# Mutating a nanobody against an Akkermansia flavodoxin-like protein

The starting design was a 112-residue nanobody (VHH) for which modelling found no reliable position on its target, a flavodoxin-like domain-containing protein from Akkermansia. All structures and binding outcomes here were computed rather than measured.

Target sequence: MEITIIYGTETGNSESLAQDARAKLTKLGHQAKVVDMEGMTVEQLKNAGTLLVITSTWGDGEPPTNAEALHQELKDSSEDLSEVSYAVFALGDEFYENFCQAGKDFDSFLECLKAQRLLPVVLSNGDHDDTFPEWVDAIAEKLS

Starting nanobody: EVQLVESGGGLVQAGGSLRLSCVASGITIRFYRLAWYRQPPGNERDWVATIQLSIKKYADSVKGRFTVSRDNAKNTLYLQMNSLEPEDTATYYCWDEFDKIWGQGTLVTVSS

Predicted complex (target, then binder):
Amino acid sequence: MEITIIYGTETGNSESLAQDARAKLTKLGHQAKVVDMEGMTVEQLKNAGTLLVITSTWGDGEPPTNAEALHQELKDSSEDLSEVSYAVFALGDEFYENFCQAGKDFDSFLECLKAQRLLPVVLSNGDHDDTFPEWVDAIAEKLS
Amino acid sequence: EVQLVESGGGLVQAGGSLRLSCVASGITIRFYRLAWYRQPPGNERDWVATIQLSIKKYADSVKGRFTVSRDNAKNTLYLQMNSLEPEDTATYYCWDEFDKIWGQGTLVTVSS
Repeated sequence: MEITIIYGTETGNSESLAQDARAKLTKLGHQAKVVDMEGMTVEQLKNAGTLLVITSTWGDGEPPTNAEALHQELKDSSEDLSEVSYAVFALGDEFYENFCQAGKDFDSFLECLKAQRLLPVVLSNGDHDDTFPEWVDAIAEKLS
Repeated sequence: EVQLVESGGGLVQAGGSLRLSCVASGITIRFYRLAWYRQPPGNERDWVATIQLSIKKYADSVKGRFTVSRDNAKNTLYLQMNSLEPEDTATYYCWDEFDKIWGQGTLVTVSS
């Protein structure tokens, strides 16, 4: 199955997880690719097939720098993403008031554009080493 | 439609144990962020525990005494409560954070 994995990161954690997901899904027979959010547009998302979003949150609930343009475009868009299935994995820290806000935003924006949610958004709190593999397994199970 | 039904509450002596159940319908519990809350008499609902996938989190007041778990085959969420204290007396609620749905609650009374 065609899978597009996009990541928003400031420190590289989300990118590293995206590559781990790609490797695992490829071993399961899917056609998975990793794409930096900075180069993505809403138009390109229409052809994503299965879209996996992996992102952290910065500042006052802002997306990472590489995710800012896509975040804003999704917020303002009226595109129809009804042929896209998606899931969001958010990296966050409950110490900060706007815990995982960027991930929550992406989840909500994609729903508003009629994308079909595979799983409820996952909000990790510094524990992604334990939970991320389980999330990828749950995705693979949903796709089979 | 999503439905959550709690059971397993009752009267127990301090130091005792109870296991609460929350049977879900309309969702697949394995994928959902579910929580236990409790409402002591005359007070607001307080968060107790949350589970999603392998992520389990607990309020400080129950850490080490309470365990949240699920049985995916029965679509049921559990709260194992050990070393119960009178301050644990409350109506316990199951919460589906995604759909914003509460169960009806089950009363736990811990006597000294």

Numbering is sequential along each chain, with no antibody scheme, and all mutations are in the binder.

## Trial 1: Y32->N

In a word, the prediction for Y32->N in CDR1 was "better". The nanobody now adopted a definite pose, with N32 just grazing target P120. So faint a contact did not explain the gain. This variant became the current lead.

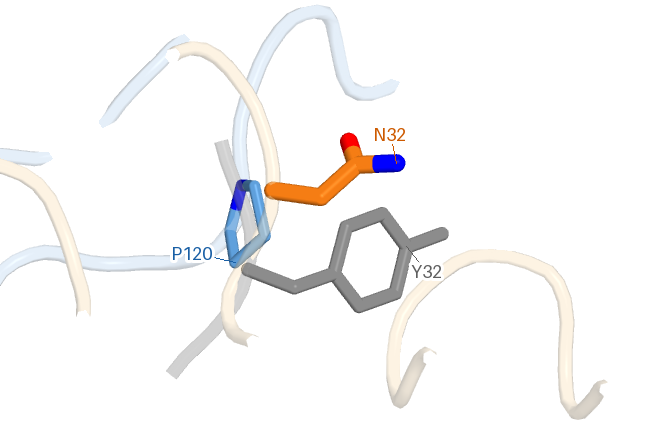
Y32->N beside target P120, with the old side chain in gray, the new one in orange and target residues in blue. These views use one predicted model apiece and draw its polar contacts as dashes; some don't hold up in repeat predictions, and the text doesn't count them.

## Trial 2: F31->Y and K57->R

Under F31->Y in CDR1 and K57->R in CDR2, predicted affinity hardly moved. F31 had rested against target L119, A138, E141 and K142. Tyrosine occupied the same patch, now hydrogen-bonding to E141.

R57 kept the lysine's salt bridge to target E94, packed against E94 and F99, and hydrogen-bonded to the L123 backbone. The extra contacts brought no net benefit, and neither mutation was kept.

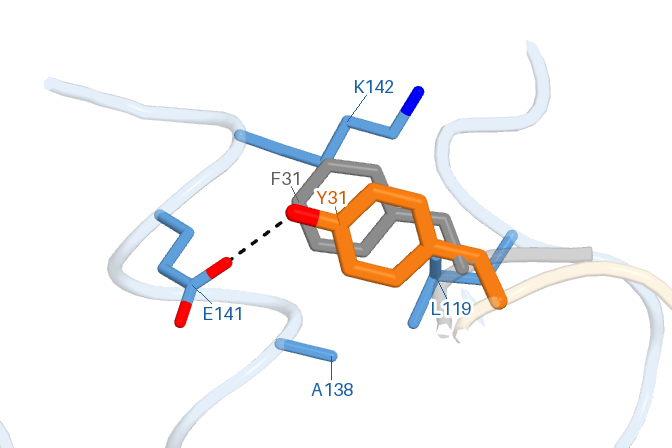
F31->Y among target L119, A138, E141 and K142.

## Trial 3: N32->D, L53->Q and I55->L

With the current lead as the baseline, N32->D in CDR1 plus L53->Q and I55->L in CDR2 sharply lowered predicted affinity. L53 had lain against target T131, E134 and W135, and I55 against S124 and T131, but the variant could not be placed reliably.

A polar glutamine may have suited the leucine's patch poorly, or aspartate may have been repelled by the acidic target. The mutations could not be judged separately, and all were dropped.

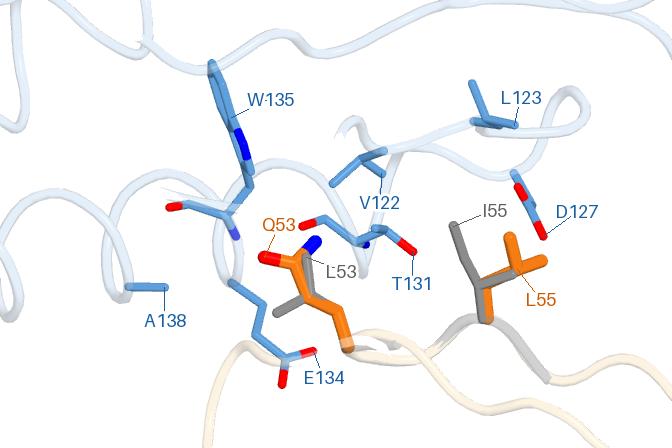
L53->Q and I55->L laid onto the earlier pose, near target T131, E134 and W135.

## Trial 4: L53->H

In the L53->H variant, modelled binding was far weaker than in the current lead. Leucine's packing against target T131, E134 and W135 gave way to an uncertain pose. Histidine was probably too polar to replace that hydrophobic surface, so L53 stayed.

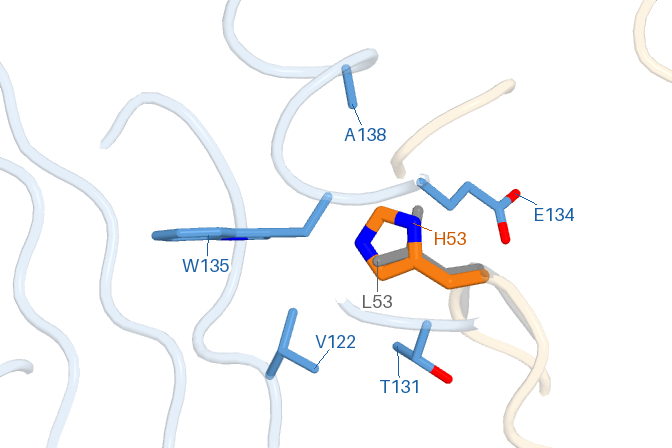
L53->H laid onto the earlier pose, near target V122, T131, E134 and W135.

## Trial 5: L53->Y

In silico, the L53->Y variant's affinity improved over the current lead. Tyrosine kept the contact with target E134 and traded T131 and W135 for V122. Its broad ring plausibly made a good cover for that nonpolar strand residue.

Other contacts shifted too. Binder R33 and K57 gained salt bridges to target E94 and D127, respectively, and binder I55 reached target D130. Binder F31 lost its packing against target E141, while binder R33 and Q52 lost hydrogen bonds to the target backbone at V121 and P120. The gain may have reflected this whole rearrangement. Y53 was carried forward.

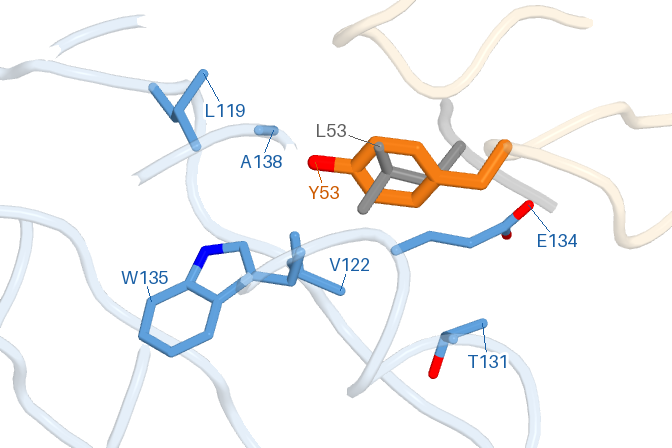
L53->Y with target V122, T131, E134, W135 and A138.

## Trial 6: I55->V

In the I55->V variant, the computed interaction with the target was strengthened. Isoleucine had touched target D130 and T131, whereas valine touched D127 and T131. Binder Q52 also gained a hydrogen bond to the target's L123 backbone. A side chain one carbon smaller may have let CDR2 settle more snugly. V55 joined the current lead.

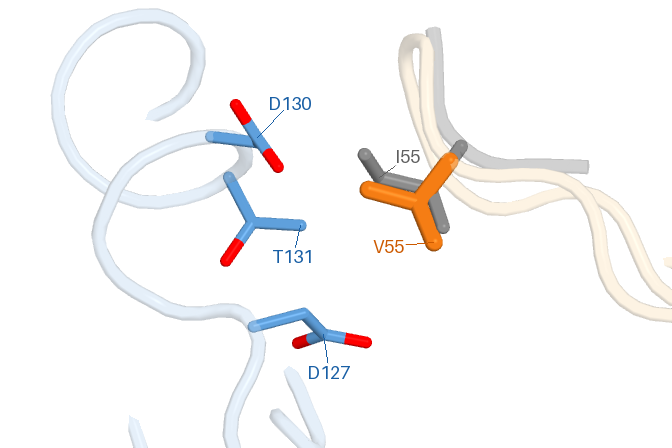
I55->V beside target D127, D130 and T131.

## Trial 7: R30->Q

For R30->Q in CDR1, the one-word prediction was "worse". Arginine had formed a salt bridge with E141 on a target helix, which glutamine only brushed. The shorter, neutral amide presumably could not make up for the lost charge pairing, and R30 was retained.

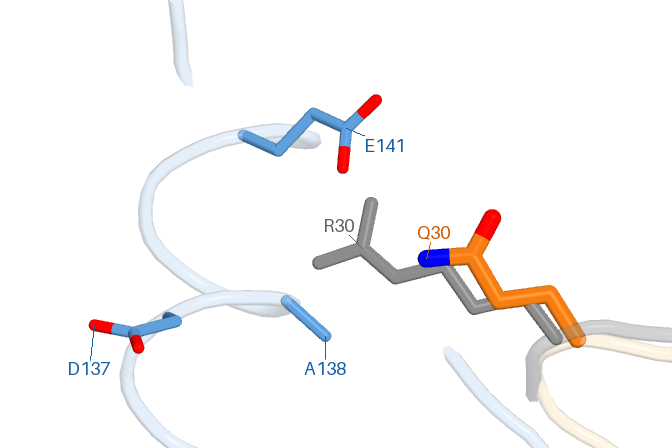
R30->Q near target D137, A138 and E141.

## Trial 8: R33->S and Y53->W

Under R33->S in CDR1 and Y53->W in CDR2, predicted affinity moved downward. R33 had supplied a salt bridge to target E94 and a hydrogen bond to the L123 backbone, while serine made no lasting contact. Tryptophan kept target V122 and E134 and added W135 and A138.

Elsewhere, binder F31 lost target P120, binder V55 lost target D127, and binder Q52 lost its hydrogen bond to target L123. The missing arginine, the bulkier ring or both may have unsettled the fit. Neither mutation was kept.

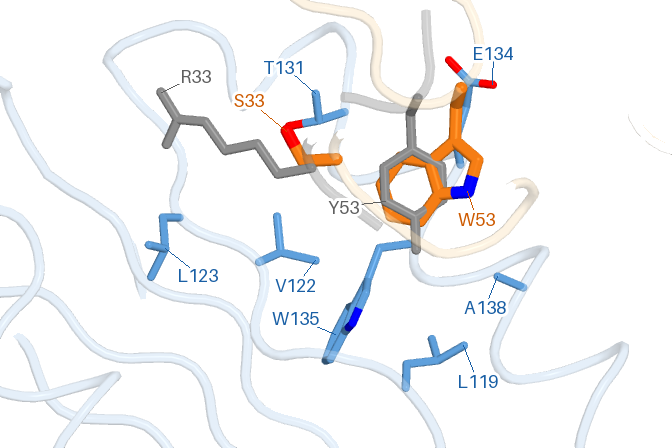
Y53->W and R33->S with target V122, L123, E134, W135 and A138.

## Trial 9: R30->T

Relative to the current lead, R30->T greatly lowered predicted affinity. The salt bridge to target E141 vanished, and threonine found no stable partner. Binder F31 also lost target K142, and F98 in the binder's CDR3 lost target V121. Together with the glutamine result, this suggested that arginine's reach and charge anchored this part of the interface. R30 stayed.

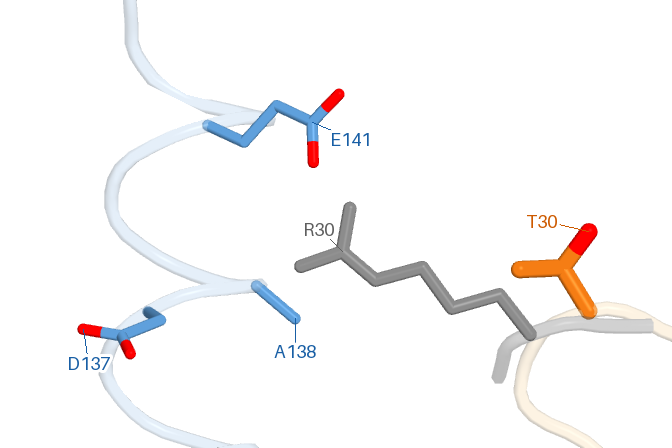
R30->T near target D137, A138 and E141.

## Trial 10: Y53->H

In the Y53->H variant, binding was expected to be far weaker than in the current lead. Tyrosine had covered target V122 and E134, but histidine again left the nanobody without a dependable pose. An aromatic ring was apparently not enough when it was small and polar. Y53 was retained.

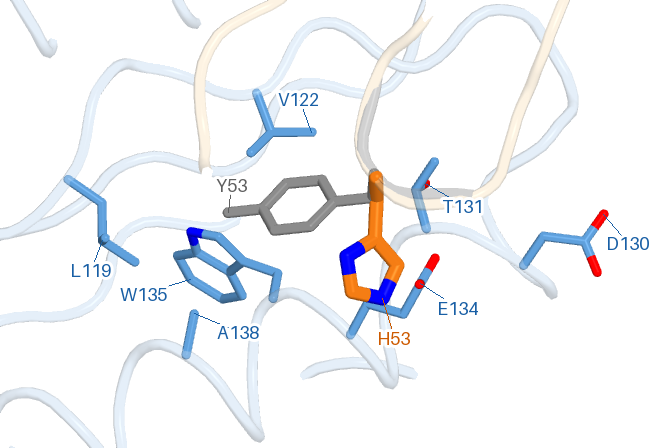
Y53->H laid onto the earlier pose, near target V122, E134, W135 and A138.

## Trial 11: S54->R

With S54->R in CDR2, computed affinity declined relative to the current lead. Serine had hydrogen-bonded to target E134 through both its backbone and its side chain. Arginine kept the backbone bond, leaned on E134, and engaged target D130 through packing, a salt bridge and a hydrogen bond to its backbone.

These additions apparently did not repay the loss of the serine hydroxyl's bond, perhaps because a long, flexible side chain is costly to immobilize. The mutation was dropped.

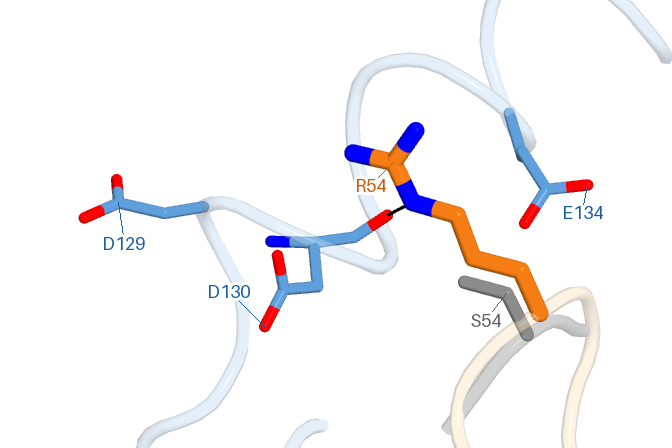
S54->R beside target D129, D130 and E134.

## Trial 12: T28->D, F31->Y and N32->Y

With T28->D, F31->Y and N32->Y, all in CDR1, the modelled interaction was strengthened. Position 28 made no persistent contact before or after. Y31 preserved phenylalanine's packing against target L119, P120, A138 and K142 and added a hydrogen bond to E141. Y32 rested against target P120, which asparagine had only skimmed.

Rings often pack well against proline, but no single mutation could be credited. F31->Y had earlier been part of a neutral pair, and Y32 restored the residue whose removal helped in trial 1, so context probably mattered. All three were carried forward.

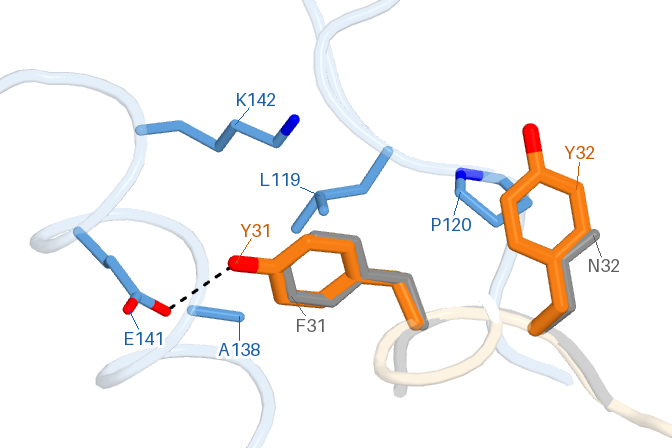
F31->Y and N32->Y with target L119, P120, A138, E141 and K142.

## Trial 13: Y53->L, V55->I and D99->E

For Y53->L and V55->I in CDR2 with D99->E in CDR3, the prediction came down to "far worse". Leucine kept target E134 but exchanged V122 for W135, and isoleucine kept target T131 but exchanged D127 for D130. Neither acid at position 99 engaged the target consistently. Undoing the gains of trials 5 and 6 was the likeliest cause, and the current lead was unchanged.

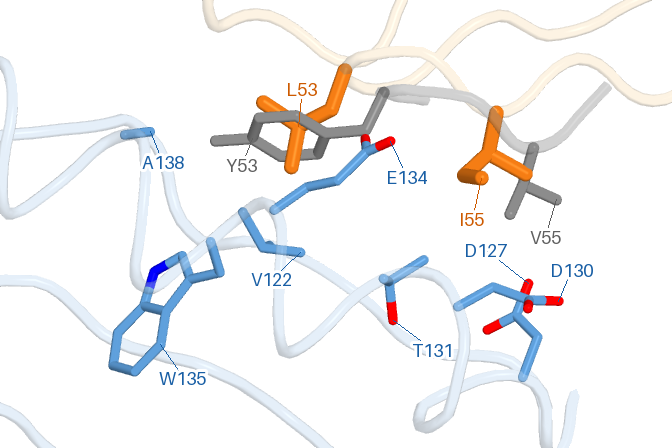
Y53->L and V55->I among target V122, D127, D130, T131, E134 and W135.

## Trial 14: Y32->R

Under Y32->R, predicted affinity fell. Both side chains lay against target P120, so the contacts alone did not explain the difference. Y32 was kept.

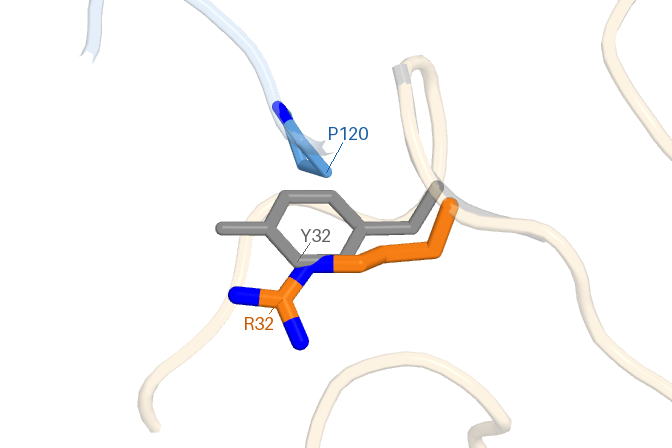
Y32->R beside target P120.

## Trial 15: K56->I and K57->P

Against the current lead, K56->I and K57->P in CDR2 raised predicted affinity. Position 56 had no regular target partner before or after, and proline gave up K57's salt bridge to target D127 without replacing it. The contacts did not account for the gain, though proline may have stiffened the loop in a useful shape. Both mutations were kept.

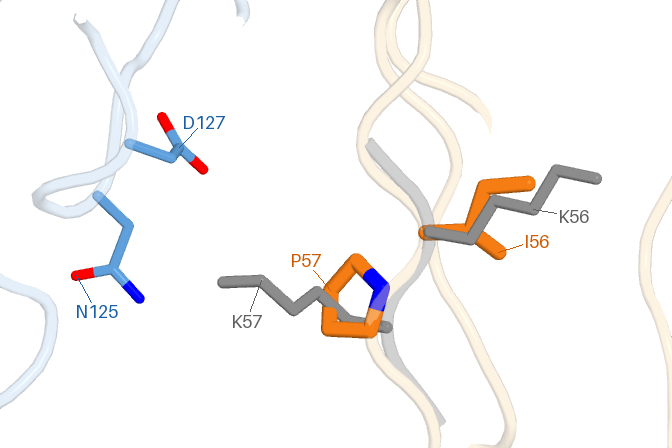
K57->P and K56->I near target N125 and D127.

## The final design

The trial 15 variant was the best overall, with a confidently modelled interface and far better predicted binding than the start. Its net mutations were T28->D, F31->Y, L53->Y, I55->V, K56->I and K57->P.

Final nanobody: EVQLVESGGGLVQAGGSLRLSCVASGIDIRYYRLAWYRQPPGNERDWVATIQYSVIPYADSVKGRFTVSRDNAKNTLYLQMNSLEPEDTATYYCWDEFDKIWGQGTLVTVSS

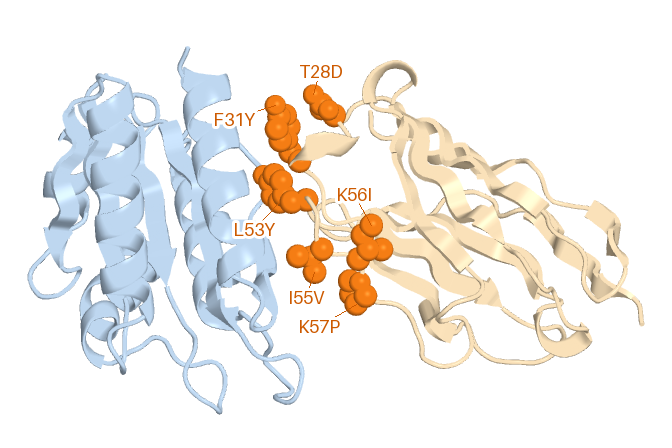
The final complex, with the target pale blue, the binder pale orange and side chains that differ from the start as orange spheres.

## What this target wants from a binder

In CDR1, the predictions favored arginines flanking aromatic rings. Binder R30 paired with target E141, and binder R33, never mutated alone, with target E94. Between them, Y31 covered target L119, P120, A138 and K142 and hydrogen-bonded to E141, while binder Y32 met target P120.

In CDR2, they favored tyrosine at 53 over target V122, E134 and A138, a small hydrogen-bonding serine at 54 for target E134, and a compact valine at 55 against target D127 and T131.

Binder Q52 and F98 completed the interface but were never varied. The glutamine met target V122 and the L123 backbone, and the phenylalanine lay against target R117, P120 and V121.

The predictions disfavored shorter neutral residues at binder position 30, histidine at 53, and arginine at 32 or 54. Even on this acidic surface, an added positive charge or an extra contact did not guarantee better predicted binding.